# Nanobody design against a helix-turn-helix domain protein

The binder, a nanobody (VHH), covers a surface of helices and loops on a helix-turn-helix domain protein. This surface combines a patch of leucine and aromatic side chains with an acidic stretch and accessible backbone, bordered by lysines.

Target sequence: MTKKLAENLTKLRKEKGLKQTDMALFLKINNRQYQRYESGDSEPKLDTLIALADYFDVSLDYLVGRTDEK

Starting binder sequence: AVQLQASGGGFVQPGGSLRLSCAASGFPIILLIVGWFRQAPGKEREFVSYIRSNGDRTYYEDSVKGRFTISRDNSKNTVYLQMNSLRAEDTATYYCAARVNGRTLRSESEVDYWGQGTQVTVSS

Predicted complex (target, then binder):
């Protein structure tokens, strides 16, 4: 689940042409913490997952890898 | 801090057109939900339109559907509201608004940042 989340975050971010620093700015966290989400070394809290799903306009199930359908 | 600069208001005859601009600074517009509210004298400020960052999905209050079009130019960090077929009841101060986190921008409670108003007057 963390591995699929990290892959989906990377894919979604790149599809929008965003840098990791843009995502850190959006979430109001430092760059290293965001990098850890995309490397799979850290899991976002629930409110962070919701903010990411809302921003990318995908379901939480897609974001965390429970489905391949956005 | 996000700063929003609204412009493009003016006087126009019924049936005419105006294009409002909302230029953002301090934050990439692609990370924001941006929209417009309006307030006629003596009335509450009401939702007009908003645009989401993802897929450029757009939403409108029923009375403006088909006449108003919201759009975004990320390279200029600016959102536009094209207002066609203007009517006297569209006369109001128009405010640009932005939300950082969420999916919708339909009420004042959802707004994180406001721009100053720009006056639109539709009169013969």
């Amino acid at each position: 689940m963390t591995k699929k989340l990290a892959e989906n975050l990377t894919k979604l971010r790149k599809e929008k042409g965003l840098k990791q620093t843009d995502m850190a700015l959006f979430l109001k966290i430092n760059n290293r913490q965001y990098q850890r989400y995309e490397s799979g070394d850290s899991e976002p809290k629930l409110d962070t997952l919701i903010a990411l799903a809302d921003y990318f306009d995908v379901s939480l199930d897609y974001l965390v890898g429970r489905t391949d359908e956005k | 801090a996000v700063q929003l600069q609204a412009s493009g208001g003016g006087f126009v005859q019924p049936g005419g057109s105006l294009r409002l601009s909302c230029a953002a600074s301090g934050f990439p517009i692609i990370l924001l939900i941006v929209g417009w509210f309006r307030q006629a004298p003596g009335k509450e400020r009401e939702f007009v339109s908003y645009i989401r960052s993802n897929g450029d999905r757009t939403y409108y209050e029923d009375s403006v559907k088909g006449r108003f079009t919201i759009s975004r130019d990320n390279s200029k960090n600016t959102v536009y509201l094209q207002m066609n077929s203007l009517r006297a009841e569209d006369t109001a101060t128009y405010y640009c608004a932005a939300r950082v986190n969420g999916r919708t921008l339909r009420s004042e409670s959802e707004v994180d940042y406001w721009g100053q108003g720009t006056q639109v007057t539709v009169s013969s």

Numbering is sequential along each chain and follows no antibody scheme. All structures and binding outcomes here are computer predictions, not measurements.

In the starting design, the binder's CDR1 loop lies on the hydrophobic patch of target Leu18, Leu25, Phe26 and Tyr55. CDR2 reaches target Lys16 and the stretch from Asp54 to Asp57, while CDR3 spans from target Phe26 to those same aspartates. Each variant is built on the incumbent, the best design so far, and compared with it.

## CDR1 and CDR3 in and around the interface

The model suggests that I33P/T104G leaves affinity far lower than before. Neither binder Ile33 in CDR1 nor Thr104 in CDR3 touches the target steadily, yet the variant cannot be placed on it reliably. Proline restricts the backbone and glycine loosens it, so altered loop shape is a plausible cause, though neither replacement is tested alone. The starting design stays.

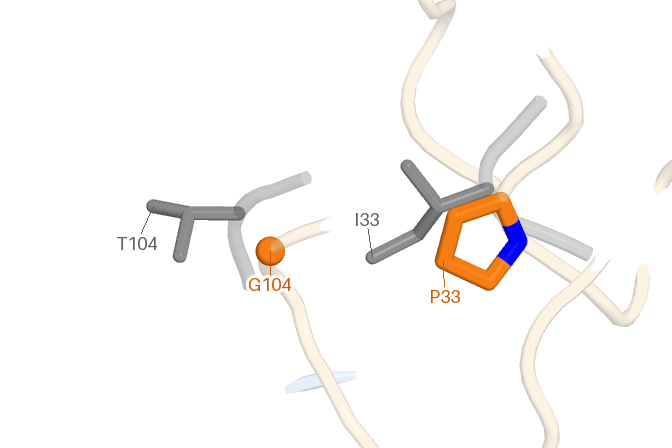
Close-up of I33P/T104G, with old side chains in gray and new ones in orange; target residues, blue in other close-ups, are too distant to be drawn. Throughout, dashed lines are the polar contacts of just the one model drawn; the description keeps to bonds found in a majority of the models.

If V100I is made, the binder is predicted to bind better. In CDR3, binder Ile100 rests against target Phe26, as valine does. The contact partner is unchanged, but the extra carbon may cover the aromatic ring more fully. V100I is carried forward.

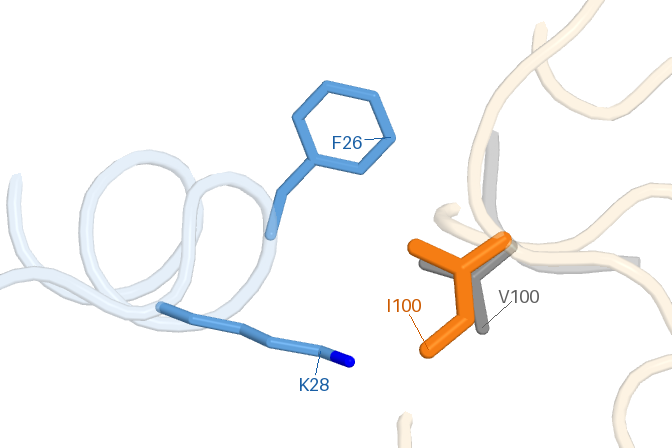
V100I with target Phe26 and Lys28.

## The rims at target Lys16 and Lys28

With N54S/E110D, the modelled binder appears to bind about as tightly as the incumbent, which stays. In CDR2, binder Asn54 hydrogen-bonds to target Lys16 and the backbone of Tyr55 and Phe56. Serine keeps just the Tyr55 bond and packing against Phe56. Binder position 110 in CDR3 has no lasting contact with either acid in place. Binder Arg103 also loses its hydrogen bonds to the backbone of target Ala53 and Val58, so some polar contacts can evidently go at little net cost.

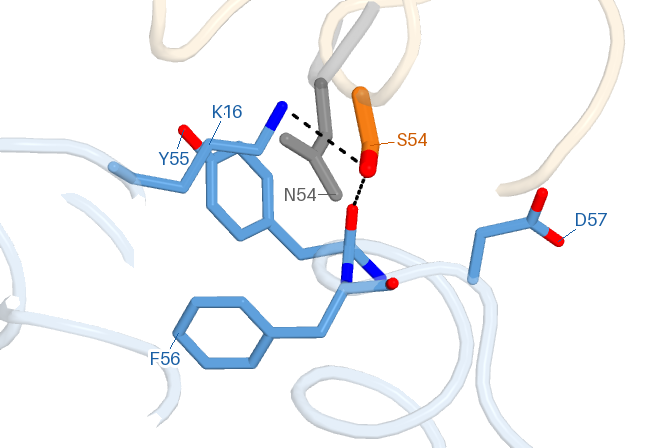
N54S with target Lys16, Tyr55, Phe56 and Asp57.

Applied to the incumbent, I100R is predicted to favor binding. The binder trades isoleucine's packing on target Phe26 for a hydrogen bond to that residue's backbone, and Arg100 lies along target Lys28. Arginine's reach and hydrogen bonding probably outweigh the repulsion between these positive charges. I100R is carried forward.

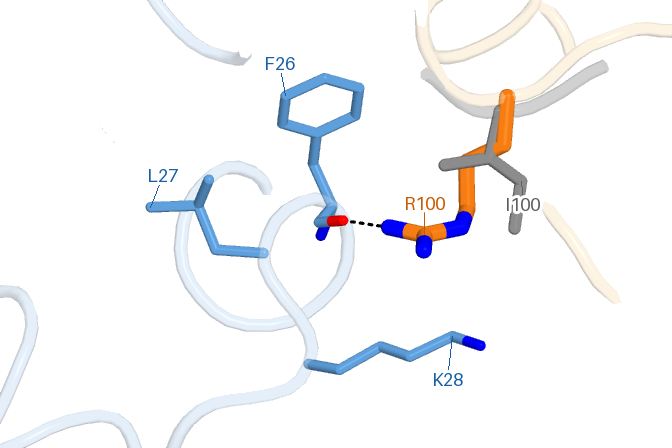
I100R with target Phe26, Leu27 and Lys28.

The model suggests that R57H/R100E lowers affinity. Binder Glu100 forms a salt bridge with target Lys28 but gives up the backbone bond to Phe26. In CDR2, binder Arg57's salt bridge with target Asp57 gives way to a glancing histidine contact. Either loss could matter, and the new charge pair does not rescue the variant. The incumbent keeps both arginines.

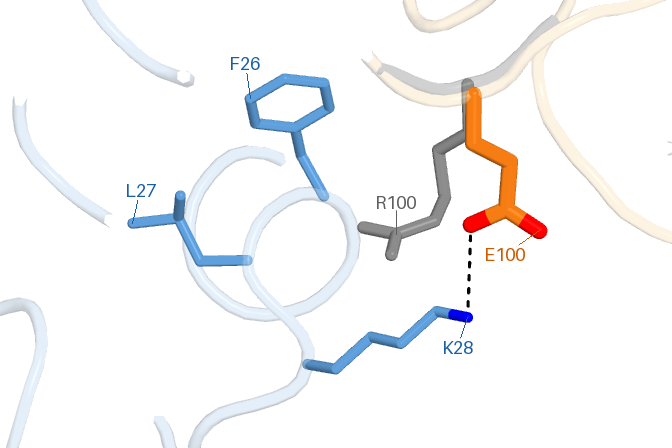
R100E with target Phe26, Leu27 and Lys28.

If N54W is made, the binder is expected to bind worse. Tryptophan lies against target Lys16, Phe56 and Asp57 but lacks asparagine's hydrogen bonds to Lys16 and the Phe56 backbone. The serine variant loses those bonds without a clear penalty, so the bulk of the ring is the likelier problem. Binder Asn54 stays.

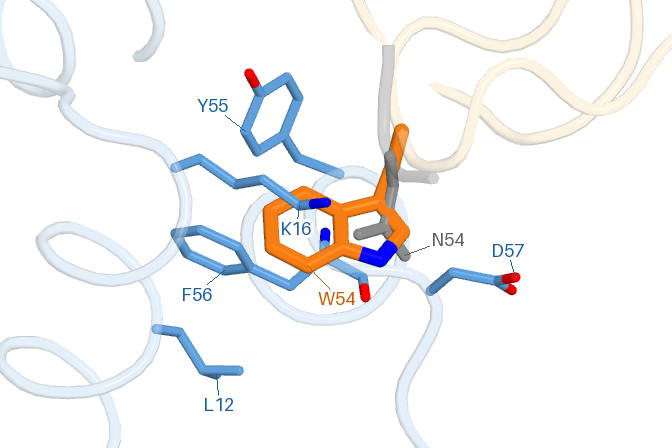
N54W with target Leu12, Lys16, Tyr55, Phe56 and Asp57.

## The hydrophobic patch and its acidic neighbors

With I29V/N101P, the modelled binder appears to bind far less tightly. Binder position 29 in CDR1 has no steady contact before or after. In CDR3, Asn101 only brushes target Phe26 and Ala51, and proline loses even that. Elsewhere, binder Leu31 leaves target Leu25, and binder Arg103 loses its bonds to the target backbone. Proline may distort CDR3, but its effect cannot be separated from that of I29V. Neither is kept.

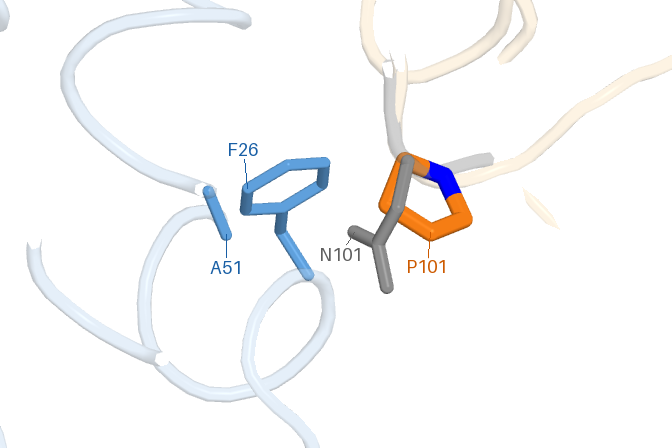
N101P with target Phe26 and Ala51.

Applied to the incumbent, L31V strongly disfavors binding in the model and is dropped. Binder Leu31 in CDR1 nestles among target Leu25, Phe26 and Tyr55, whereas the valine variant finds no dependable binding position. Valine is shorter and branches next to the backbone, so it probably cannot fill the same space.

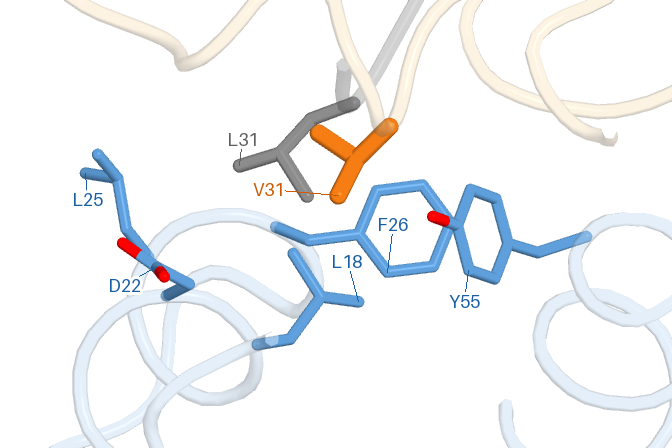
L31V with target Leu18, Asp22, Leu25, Phe26 and Tyr55.

The model suggests that R103Y leaves affinity far lower. Binder Arg103 in CDR3 forms salt bridges with target Asp54 and Asp57 and hydrogen-bonds to the backbone of Ala53 and Val58. With tyrosine, no convincing complex emerges. A neutral ring presumably cannot replace a guanidinium group that both offsets the acids and donates hydrogen bonds in several directions. Arg103 stays.

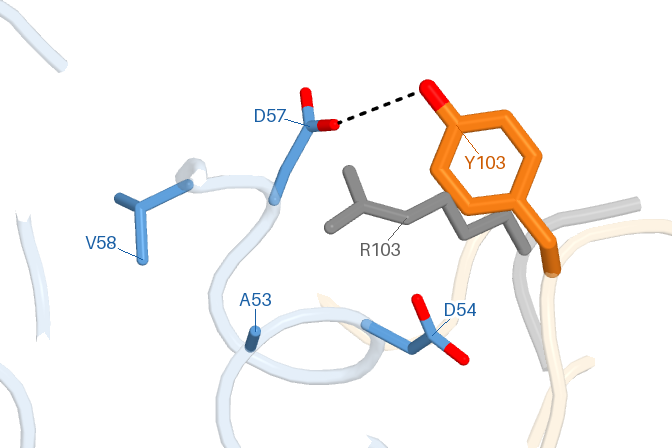
R103Y with target Ala53, Asp54, Asp57 and Val58.

If L31I is made, the binder is predicted to bind far worse, so leucine is retained. Its fit against target Leu25, Phe26 and Tyr55 gives way to an uncertain placement of the whole binder. Isoleucine matches leucine in size and is similarly hydrophobic, which points to the position of the branch as the difficulty.

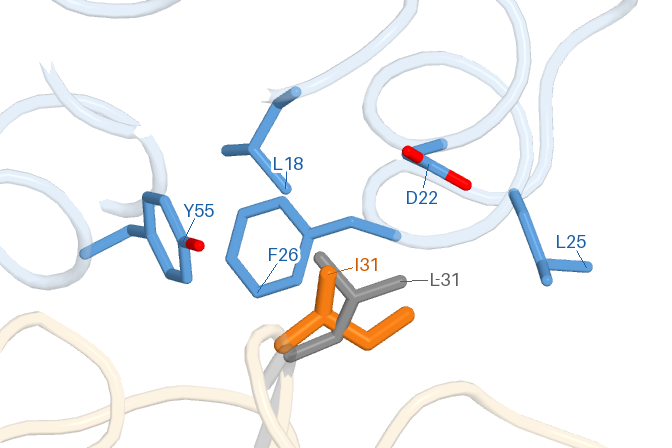
L31I with target Leu18, Asp22, Leu25, Phe26 and Tyr55.

With L31T, computed binding is again far weaker, and the incumbent stands. The model cannot settle the variant on the target. Threonine brings a hydroxyl to leucine's nonpolar site, but it also shares the early branch of valine and isoleucine. Shape is therefore the simplest inference for all three replacements.

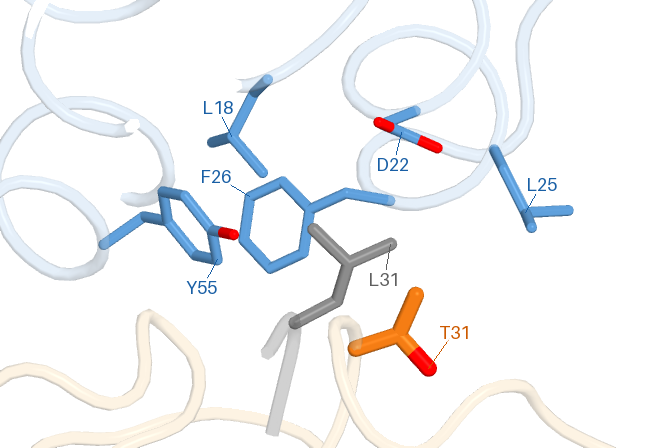
L31T with target Leu18, Asp22, Leu25, Phe26 and Tyr55.

## Around target Asp54 and Asp57

Applied to the incumbent, R57Y is predicted to disfavor binding and is not kept. Binder Arg57's salt bridge to target Asp57 disappears, and tyrosine finds no stable contact. Nearby, binder Arg52 loses its hydrogen bond to the backbone of target Asp54 and its packing on Asp57. The positive charge may thus help seat the rest of CDR2.

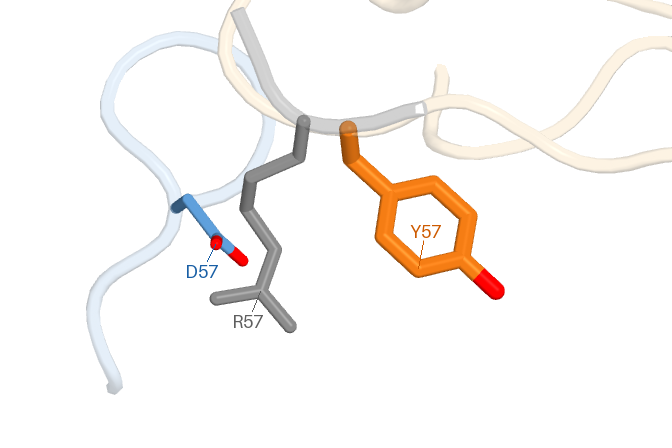
R57Y with target Asp57.

The model suggests that G102N sharply lowers affinity. Binder Gly102 in CDR3 grazes target Asp54, while asparagine makes no steady contact. Binder Arg57 and Asn101 gain packing on target Asp57 and Phe26 respectively, but binder Arg103 loses its bonds to the target backbone. The same loss is tolerated in N54S/E110D, so contacts alone do not explain the drop. Glycine, which stays, may permit a turn that asparagine strains.

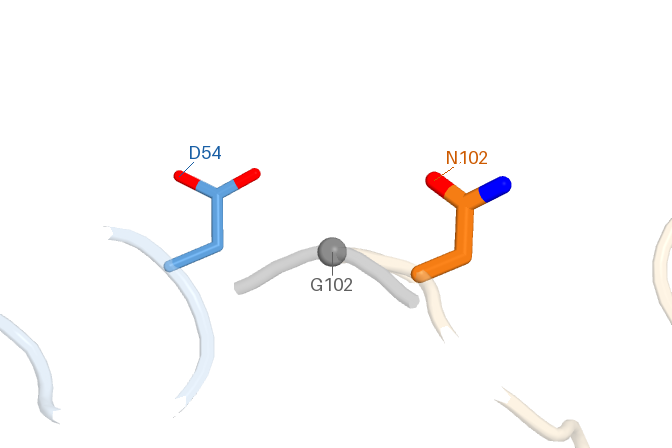
G102N with target Asp54.

## Across the face, from target Leu25 to Asp57

If F27Y/R57K is made, the binder is expected to bind better. In CDR1, binder Tyr27 lies against target Leu25 as phenylalanine does, and binder Lys57 preserves the salt bridge to target Asp57. Both replacements conserve the contact chemistry. The contacts do not reveal the source of the gain, and neither replacement can be credited alone. Both are carried forward.

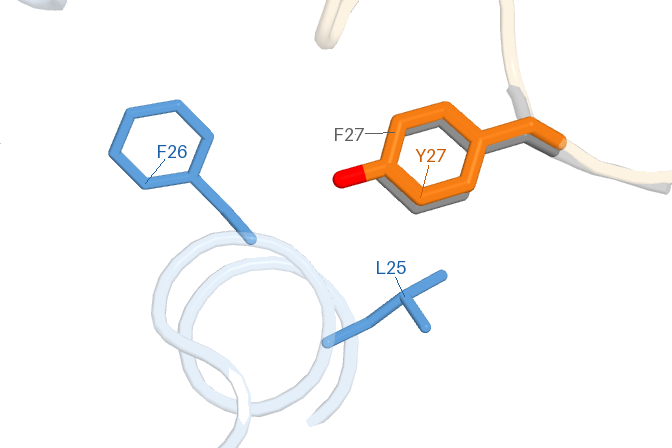
F27Y with target Leu25 and Phe26.

With N54V, the modelled binder appears to bind about as tightly as before. In this incumbent, binder Asn54 hydrogen-bonds to the backbone of target Phe56 and touches Asp57. Valine instead packs against target Lys16, Tyr55 and Phe56. Taken with serine and tryptophan, this suggests that compactness matters more here than polarity. The incumbent is unchanged.

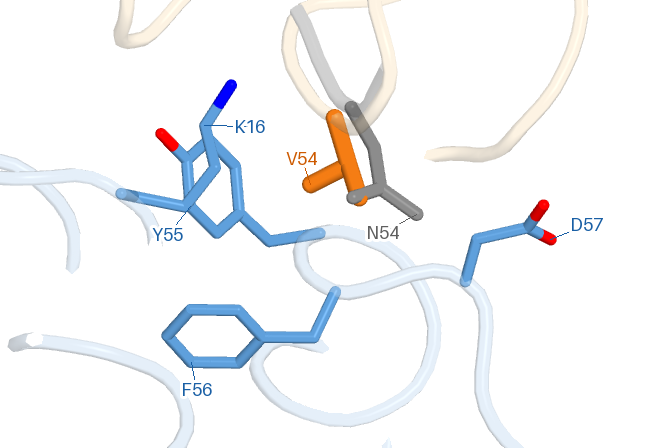
N54V with target Lys16, Tyr55, Phe56 and Asp57.

Applied to the incumbent, K57Y strongly disfavors predicted binding. Tyrosine again offers no steady contact in place of the salt bridge to target Asp57. Binder Arg52 loses its bond to the backbone of target Asp54, and the backbone of binder Ser53 loses its bond to target Lys16. This supports the inference that the charge pair steadies CDR2. Lysine stays.

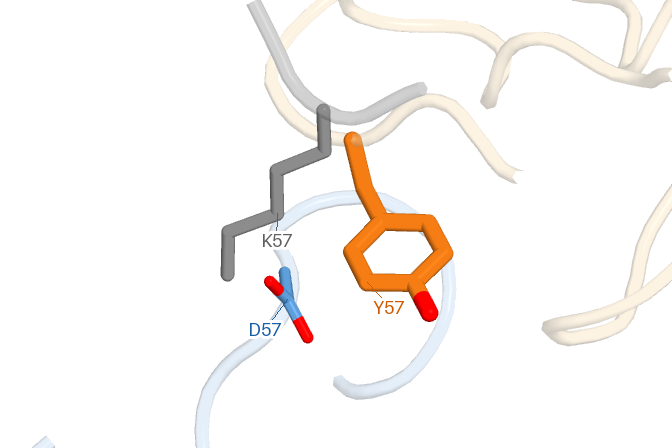
K57Y with target Asp57.

The model suggests that L31I/R103Y leaves affinity far lower, and the pair is dropped. It removes both the leucine that fits target Leu18, Leu25, Phe26 and Tyr55 and the arginine that bridges target Asp54 and Asp57. As with each replacement alone, the binder cannot be positioned with confidence, and there is no sign that one compensates for the other.

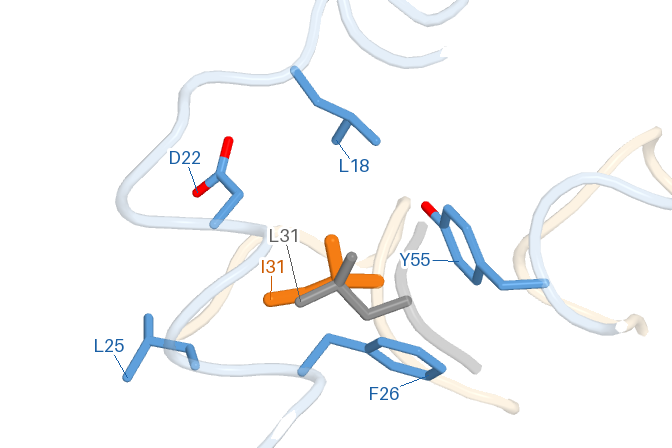
L31I with target Leu18, Asp22, Leu25, Phe26 and Tyr55.

## The whole interface

The best design overall carries F27Y/R57K/V100R relative to the start. It is predicted to bind far better than the starting design, and its modelled interface is moderately confident.

Final binder sequence: AVQLQASGGGFVQPGGSLRLSCAASGYPIILLIVGWFRQAPGKEREFVSYIRSNGDKTYYEDSVKGRFTISRDNSKNTVYLQMNSLRAEDTATYYCAARRNGRTLRSESEVDYWGQGTQVTVSS

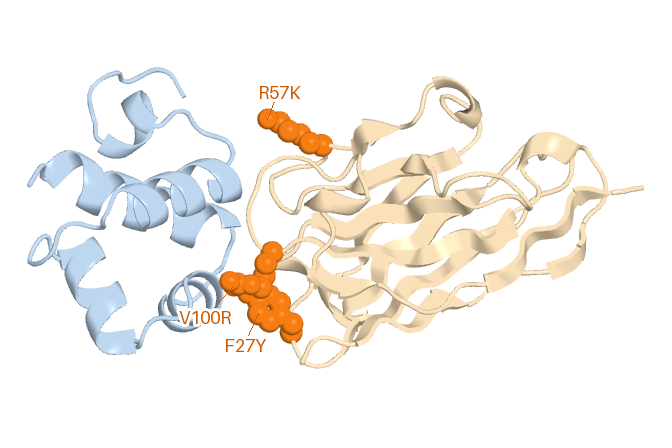
The final complex, with the target in pale blue, the binder in pale orange and the side chains changed by F27Y/R57K/V100R as orange spheres.

The predictions favor a binder that fits the hydrophobic patch closely and meets the acidic stretch with positive charge. On the patch, they favor leucine specifically at binder position 31, alongside the packing of Ile30 and an aromatic residue at 27. At the target's aspartates, they favor arginine at binder position 103 and lysine or arginine at 57. Binder Arg52 joins this network, although it is never varied. At binder position 100, arginine reaching the backbone of target Phe26 is preferred to isoleucine or valine, despite the nearby target lysine. Binder position 54 accepts compact side chains, polar or not.

The predictions argue against side chains that branch next to the backbone at binder position 31, tyrosine in place of the charge at 57 or 103, and a large ring at 54. They also favor keeping binder Gly102 and, less certainly, avoiding proline at 101, since residues that hardly contact the target may still set the shape of CDR3.